# An antibody Fv against a Saprolegniaceae RMI1 N-terminal domain protein

The surface covered by this antibody was mostly helical, mixing leucines and glutamates with an alanine and a histidine, and it extended onto neighbouring loops and a strand bearing an arginine. It belonged to a RecQ mediated genome instability protein 1 (RMI1) N-terminal domain-containing protein from Saprolegniaceae. All complexes were modelled, and the outcomes drawn from them are predictions, not measurements.

Target sequence: MQGLSVSTTRKLFACQLVACQAIPESRSKYTYRGVDLTRAWVQGVIVATEASPQRIALDDGTGIIWVHVENVLKNTRSLSLPIGAYVMVIGPPTGREMLQAHQVMPLSVGREALWWLEVAEYWHLLVPPVIELE

Starting Fv: VH: QVQLVQSGAEVKKPGASVKVSCKASGYTDDINAIHWVRQAPGQGLEWMGWILINDDRTNYAQKVQGRVTMTADTSTSTAYMDLRSLRSDDTAVYYCARFRILFGNHVWGQGTTVTVSS VL: DIVMTQTPLSLSVTPGQPASISCKSSQSVVYLGIFTLLYWYLQKPGQPPQLLIYEASNRHSGVPDRFSGSGSGTDFTLKISRVEAEDVGIYYCMQFKYGRATFGQGTKVEIK

Co-folded model of the target and the binder:
Amino acid sequence: MQGLSVSTTRKLFACQLVACQAIPESRSKYTYRGVDLTRAWVQGVIVATEASPQRIALDDGTGIIWVHVENVLKNTRSLSLPIGAYVMVIGPPTGREMLQAHQVMPLSVGREALWWLEVAEYWHLLVPPVIELE
Amino acid sequence: QVQLVQSGAEVKKPGASVKVSCKASGYTDDINAIHWVRQAPGQGLEWMGWILINDDRTNYAQKVQGRVTMTADTSTSTAYMDLRSLRSDDTAVYYCARFRILFGNHVWGQGTTVTVSS
Amino acid sequence: DIVMTQTPLSLSVTPGQPASISCKSSQSVVYLGIFTLLYWYLQKPGQPPQLLIYEASNRHSGVPDRFSGSGSGTDFTLKISRVEAEDVGIYYCMQFKYGRATFGQGTKVEIK
Repeated sequence: MQGLSVSTTRKLFACQLVACQAIPESRSKYTYRGVDLTRAWVQGVIVATEASPQRIALDDGTGIIWVHVENVLKNTRSLSLPIGAYVMVIGPPTGREMLQAHQVMPLSVGREALWWLEVAEYWHLLVPPVIELE
Repeated sequence: QVQLVQSGAEVKKPGASVKVSCKASGYTDDINAIHWVRQAPGQGLEWMGWILINDDRTNYAQKVQGRVTMTADTSTSTAYMDLRSLRSDDTAVYYCARFRILFGNHVWGQGTTVTVSS
Repeated sequence: DIVMTQTPLSLSVTPGQPASISCKSSQSVVYLGIFTLLYWYLQKPGQPPQLLIYEASNRHSGVPDRFSGSGSGTDFTLKISRVEAEDVGIYYCMQFKYGRATFGQGTKVEIK
């Protein structure tokens, strides 16, 4: 066995994280349509923040998810996550609609439309035919 | 820009196997899948399947299901196609390719001629 | 799998005259309602296929404007407004909806 990817990062829309399913006998494992979501890569606009616990809400136009950011903010004191910022987040799902951030990076807002195309292109390879109403 | 460079021509006997390589170079970070397509002499293009370079997921055409194995080595950005139990009608040029939905960024390897004869 | 059917399979054209190639799919090749996963290739003798048209109607970079693609859903057409000697080869339509690519049979275009 060679070339094994230990930690595959999945590009996702927020709506896919909202629709993911927990594996019945594993509290920390989630799938979307049979595909493991060990690490999620999402991008969106911060639309809400909370101080306790430290969380941000991201809206990518398909839905809204929450992201725990306490550890990232603790490790990167210069990082600012104001409402209206467009950000990339990478980390494992910790619930439906919830990620634990391992990495957060502010991006320019001009990248939002291209991200939607990147996610769509990525998933057209992975998921068996879906109802075209999505 | 991505370039796909394939291994050299092969001559095989019926019943043997062949393993063709496809090395990606250039800006490979946005490659999702490497597709394999073959073309028998005087015939059309036949899709054989794909492999995700950074995942061990594959998808094979029904005609070659059971005889083909596609693998990848992410450290070298190289995809492999292994076809077993060769028959004379497996004689073809084998291409690797990257397809994209948008912007027309389709890339084809130069092709690898595999000849199966006694 | 989605079957792609090309007509005609062979076309002999006087230089400077138009050519038209039809491609029909057994199912819609539209993905998510906004992407039309239909592509046209030209394969010249001894070469790999080269992309002419992406997403049914968009010319790939460097493709002359005498090539045009049209159609929607399941019915697609490639037109060459004035066939030139360099246009000789075999033309293929391809779709890869859901990651499973299929090709038309090919249309051989030659100069008479």

Numbering runs sequentially along each chain, and residues without a heavy-chain or light-chain label belong to the target.

At the start, the third heavy-chain loop and the first and third light-chain loops lay along the helix from Leu117 to His124. The second heavy-chain loop covered Leu125 and Leu126 and reached Arg10, Val35 and Asp36.

## Heavy-chain I101Y / light-chain L32R

This variant scored far below the starting design. Heavy-chain Ile101 had rested against Glu121 and His124, its backbone hydrogen-bonded to Glu121, while light-chain Leu32 only grazed Ala120. The larger side chains may have crowded the helix, but no reliable pose emerged to show this.

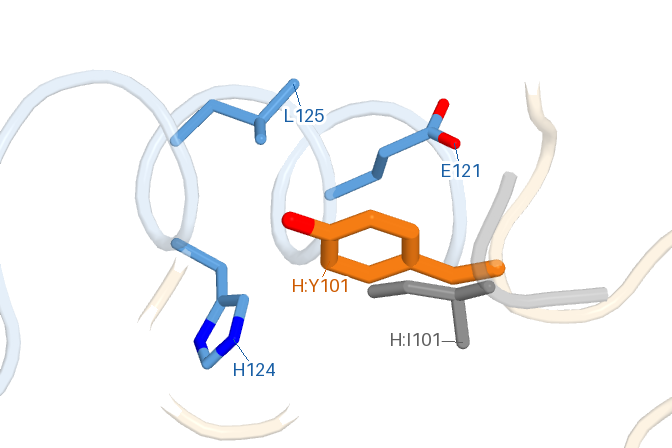
Heavy-chain I101Y beside Glu121, His124 and Leu125, with the old side chain gray, the new one orange and target residues blue. The close-ups each come from a single predicted structure, whose polar contacts are dashed; the description keeps to bonds found in a majority of the models.

## Heavy-chain N54D / light-chain G99K

With these substitutions the modelled interface improved greatly, and the variant became the current lead. Light-chain Gly99 had merely brushed His124 and Leu125, whereas lysine hydrogen-bonded to the Leu126 backbone. Heavy-chain position 54 hardly touched Thr8 in either form.

Heavy-chain Leu102 also gained packing and a backbone hydrogen bond with Glu121, although contacts with Val35 and Pro129 lapsed elsewhere. Lysine, a long donor suited to reaching a backbone carbonyl, seemed the likelier contributor, but it was not tested alone.

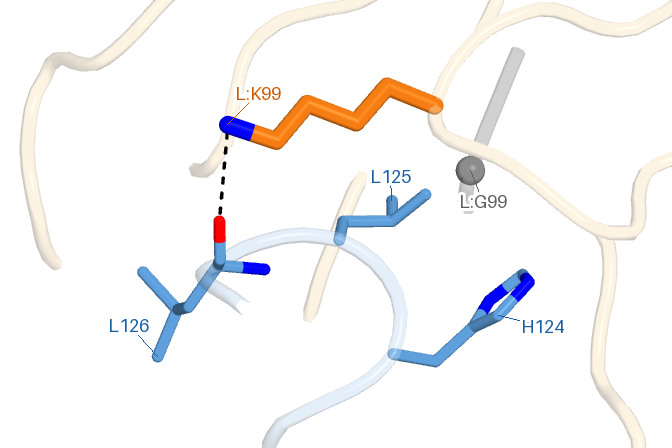
Light-chain G99K with His124, Leu125 and Leu126.

## Heavy-chain I101L / light-chain Y31R

The pair gave a much poorer predicted binder than the current lead. Light-chain Tyr31 had laid its ring against His124 and hydrogen-bonded to the Ala120 backbone, a geometry arginine would struggle to copy. Leucine kept heavy-chain position 101 hydrophobic but moved its branch point. The variant could not be placed with confidence, and either change might have been responsible.

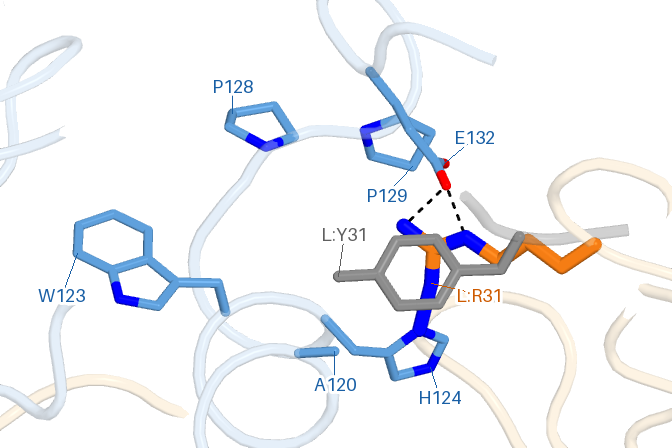
Light-chain Y31R among target residues including Ala120, Trp123 and His124.

## Heavy-chain R100G / light-chain Y31F

Here the modelled interface deteriorated sharply. Heavy-chain Arg100 had packed against Glu121 and formed a salt bridge with it; glycine scarcely reached it. Light-chain Phe31 packed against Ala120 and His124 but lacked the hydroxyl for the hydrogen bond. Heavy-chain Arg57 also lost its salt bridge to Asp36, so the result probably reflected several polar losses.

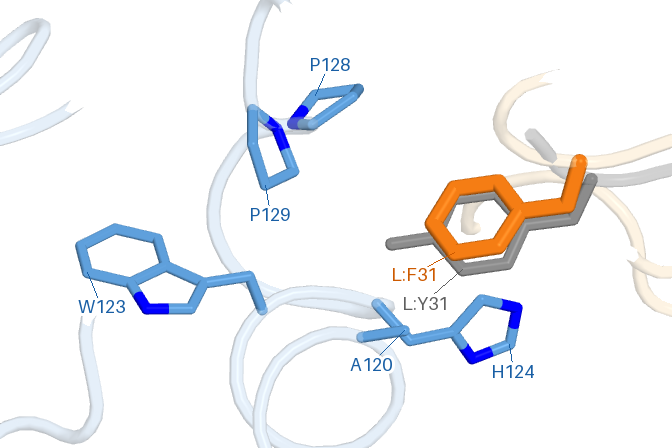
Light-chain Y31F near Ala120, Trp123 and His124.

## Heavy-chain I101R / light-chain Y31F

This combination was expected to be a far weaker binder. It again removed the light-chain hydroxyl that bonded to Ala120, and it yielded no dependable pose. Arginine might seem a natural partner for Glu121, but all three variants replacing heavy-chain Ile101 fared badly. That suggested a need for isoleucine's compact shape, though each carried a second substitution.

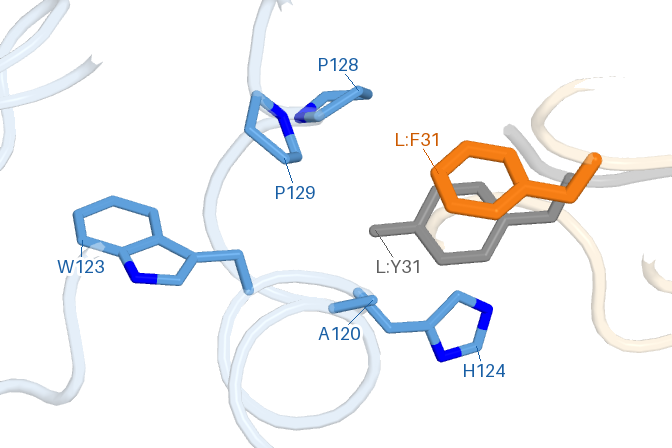
Light-chain Y31F laid onto the earlier design's pose, near Ala120, Trp123 and His124.

## Light-chain N58K/K97L

The variant scored above the current lead and replaced it. Light-chain position 58 made no lasting target contact before or after, and light-chain position 97 kept its backbone hydrogen bond to His124, so local contacts did not explain the gain. Farther off, heavy-chain Phe103 gained packing against Glu121, heavy-chain Arg57 exchanged its Asp36 salt bridge for contact with Leu126, and light-chain Leu32 stopped packing against Ala120.

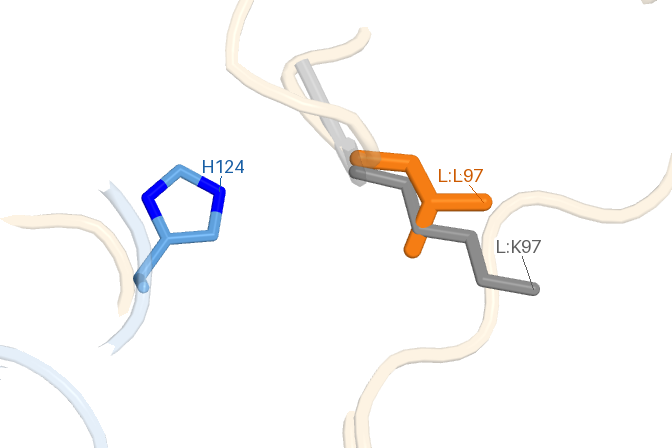
Light-chain K97L next to His124.

## Heavy-chain R100Y / light-chain L32V

A far poorer predicted binder resulted from this pair. In the current lead, heavy-chain Arg100 formed salt bridges with both Glu118 and Glu121, and light-chain Leu32 leaned on Pro129. The variant's placement was uncertain, but neutral tyrosine could not have supplied that charge pairing, and valine may have fallen short of the proline.

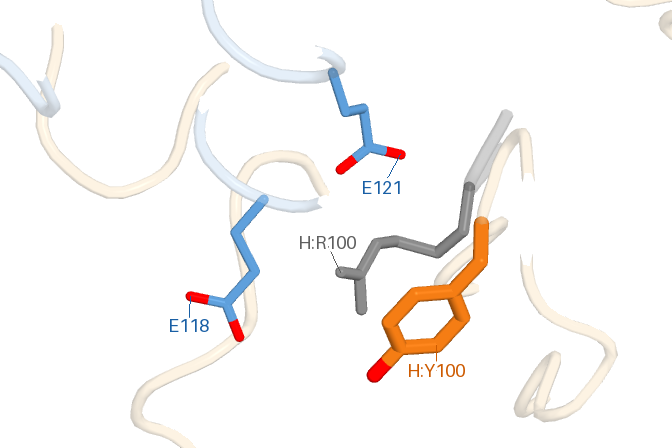
Heavy-chain R100Y with Glu118 and Glu121.

## Heavy-chain W50Y / light-chain Y31H

These aromatic exchanges scored far below the current lead. Heavy-chain Tyr50 preserved tryptophan's packing against Leu125 and added a hydrogen bond to that residue's backbone. Light-chain His31, however, engaged only His124, where tyrosine had packed against both Ala120 and His124 and bonded to their backbones. The antibody shifted, and light-chain Phe96 lost its packing with His124. Histidine was perhaps too short to span the helical turn.

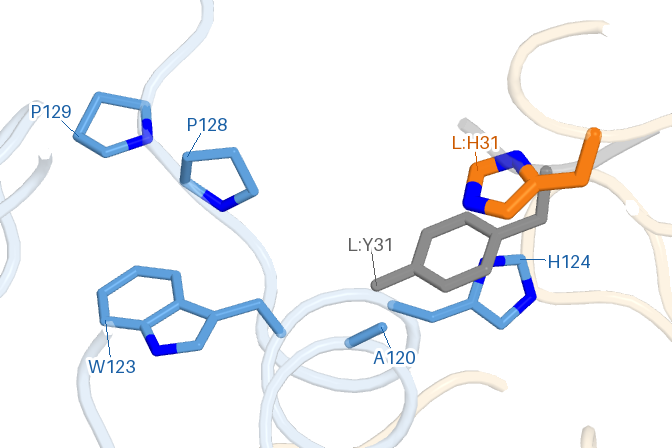
Light-chain Y31H alongside Ala120, Trp123 and His124.

## Light-chain Y31D/F96Y

The modelled interface deteriorated severely in this variant, and no trustworthy pose was found. Aspartate offered neither the ring nor the hydrogen-bond donor of light-chain Tyr31. Light-chain Phe96 had nestled against His124 and Leu125, where an added hydroxyl may have been hard to accommodate.

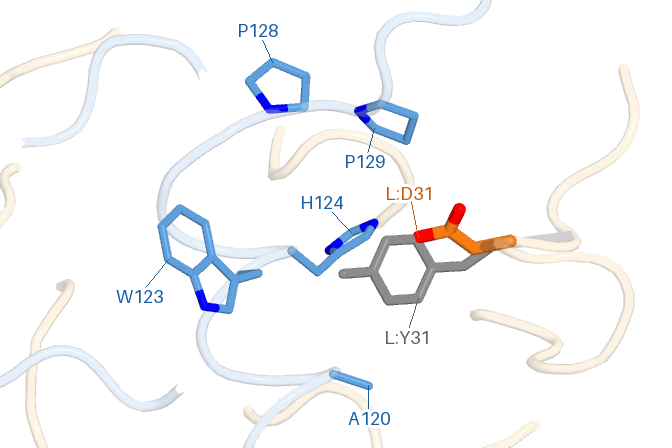
Light-chain Y31D in the vicinity of Ala120, Trp123 and His124.

## Heavy-chain R100L / light-chain F96T

Much weaker binding was expected of this variant. Leucine removed the charge that paired with Glu118 and Glu121, while threonine removed the ring that covered His124 and Leu125. Without a credible model of the complex, the two effects could not be separated.

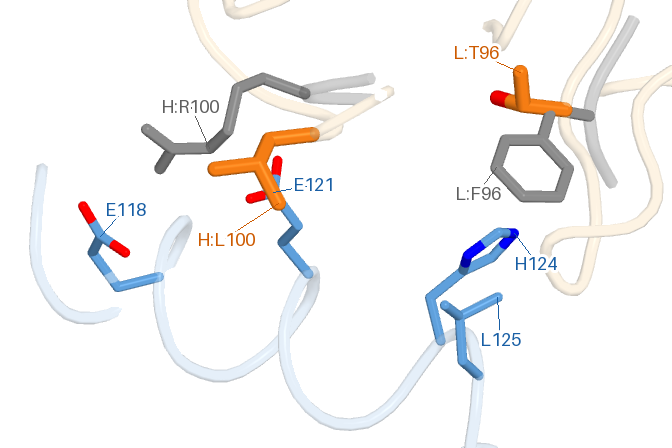
Heavy-chain R100L / light-chain F96T laid onto the earlier design's pose, with Glu118, Glu121, His124 and Leu125.

## Heavy-chain D55K/R100L

This variant scored far below the current lead. Heavy-chain Asp55 had formed a salt bridge with Arg10, despite lying close to the like-charged Asp36; in an altered pose, lysine lay against Leu126 instead. Heavy-chain Leu100 packed against Leu117 and Glu121 but could not pair with the glutamates. The new packing apparently did not repay the lost salt bridges.

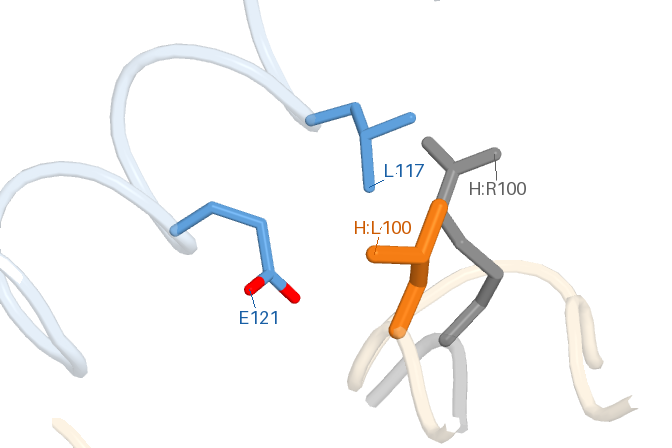
Heavy-chain R100L with Leu117 and Glu121, the old binder laid onto the new pose.

## Heavy-chain D55T / light-chain L32N

These substitutions made a poorer predicted binder, though by a smaller margin. Neither new residue held a steady contact, where their predecessors had met Arg10 and Pro129, respectively. As the antibody moved, heavy-chain Asp54 took over the Arg10 salt bridge and heavy-chain Asp30 paired with Lys11, which may have cushioned the loss.

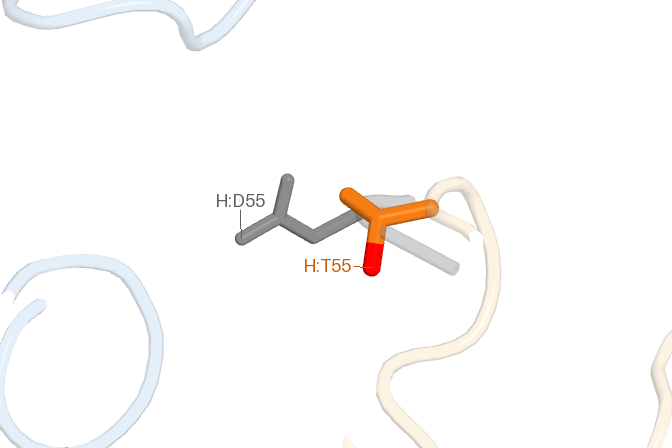
Heavy-chain D55T, the old binder laid onto the new pose, with no target residue near enough to draw.

## Heavy-chain F103L/N105M

With this pair the modelled interface deteriorated greatly. Heavy-chain Phe103 had stretched across Leu117, Glu118 and Glu121, whereas leucine made no persistent contact. Heavy-chain position 105 had none in either form. The pose changed and heavy-chain Asp55 lost its bridge to Arg10, suggesting that the broad ring had helped seat the antibody.

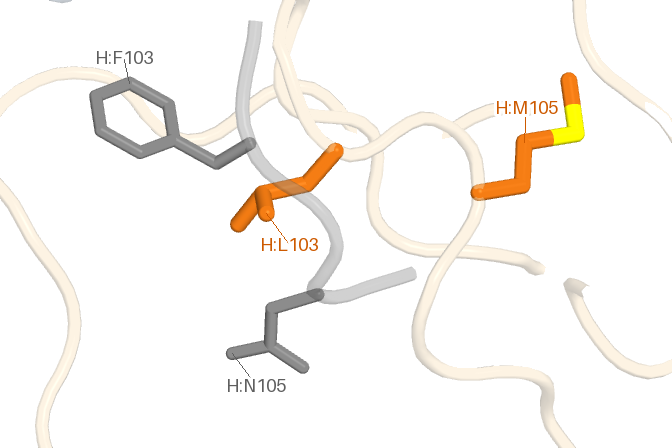
Heavy-chain F103L/N105M, the old binder laid onto the new pose, with no target residue close enough to show.

## Heavy-chain F103L / light-chain K99G

The variant was expected to bind far more weakly than the current lead. Heavy-chain Leu103 retained only Leu117 among the ring's partners. Light-chain Gly99 formed a backbone hydrogen bond to His124 but gave up lysine's bond to Leu126. Both substitutions shortened the antibody's reach, and both plausibly contributed.

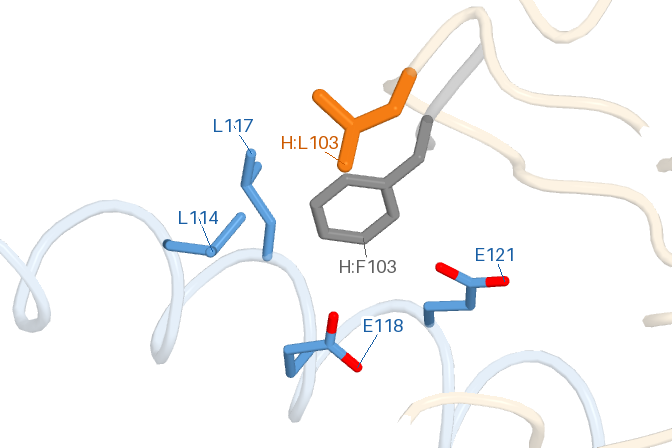
Heavy-chain F103L with Leu114, Leu117, Glu118 and Glu121.

## Light-chain L97F/K99G

This pair scored below the current lead. Light-chain Phe97 lost the backbone hydrogen bond to His124, and glycine again forfeited the bond to Leu126. Heavy-chain Arg100 also lost its Glu118 salt bridge, and fresh light-chain packing against Ala120 and Ile131 seemingly did not compensate. Both reversions to glycine were thus consistent with a useful role for light-chain Lys99.

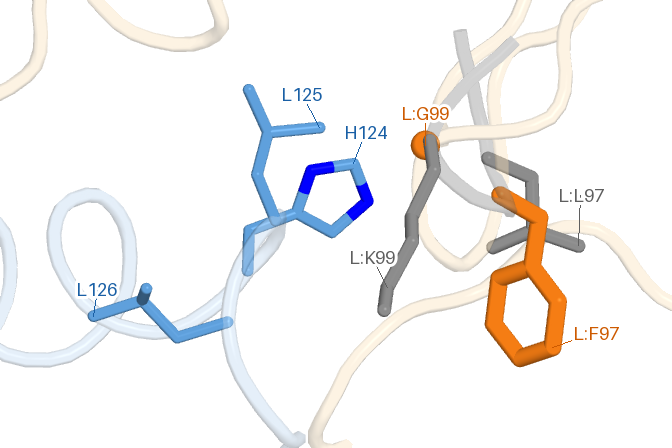
Light-chain L97F/K99G with His124, Leu125 and Leu126.

## What the target wants from a binder

The best design carried heavy-chain N54D and light-chain N58K/K97L/G99K. It was a far better predicted binder than the starting Fv, with an interface modelled at moderate confidence.

Final Fv: VH: QVQLVQSGAEVKKPGASVKVSCKASGYTDDINAIHWVRQAPGQGLEWMGWILIDDDRTNYAQKVQGRVTMTADTSTSTAYMDLRSLRSDDTAVYYCARFRILFGNHVWGQGTTVTVSS VL: DIVMTQTPLSLSVTPGQPASISCKSSQSVVYLGIFTLLYWYLQKPGQPPQLLIYEASKRHSGVPDRFSGSGSGTDFTLKISRVEAEDVGIYYCMQFLYKRATFGQGTKVEIK

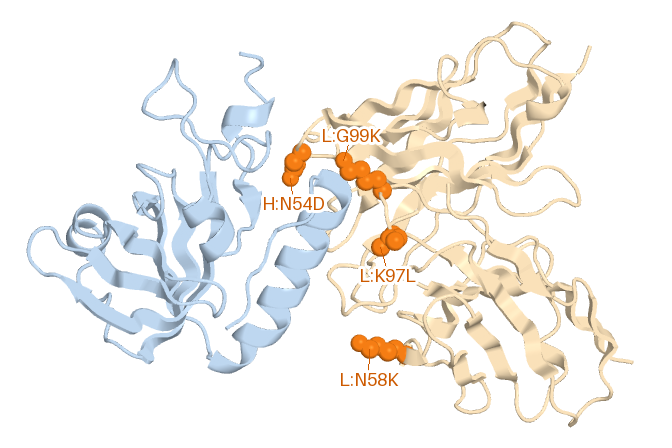
The whole final complex, target pale blue and binder pale orange, with side chains that differ from the start as orange spheres.

Because substitutions came in pairs, preferences at single positions remain inferences. The predictions favored complementary charges, with heavy-chain Arg100 facing Glu118 and Glu121 and heavy-chain Asp55 facing Arg10. Along the helix they favored close hydrophobic cover from a compact heavy-chain Ile101 and the rings of heavy-chain Phe103 and light-chain Phe96. They also favored donors able to reach the target's backbone: light-chain Tyr31 at Ala120 and His124, and light-chain Lys99 at Leu126.

On the same predictions, the changes to avoid were neutralizing or reversing those charges, reshaping the side chains that lay on the helix, and removing the donors, even through substitutions as mild-looking as tyrosine to phenylalanine.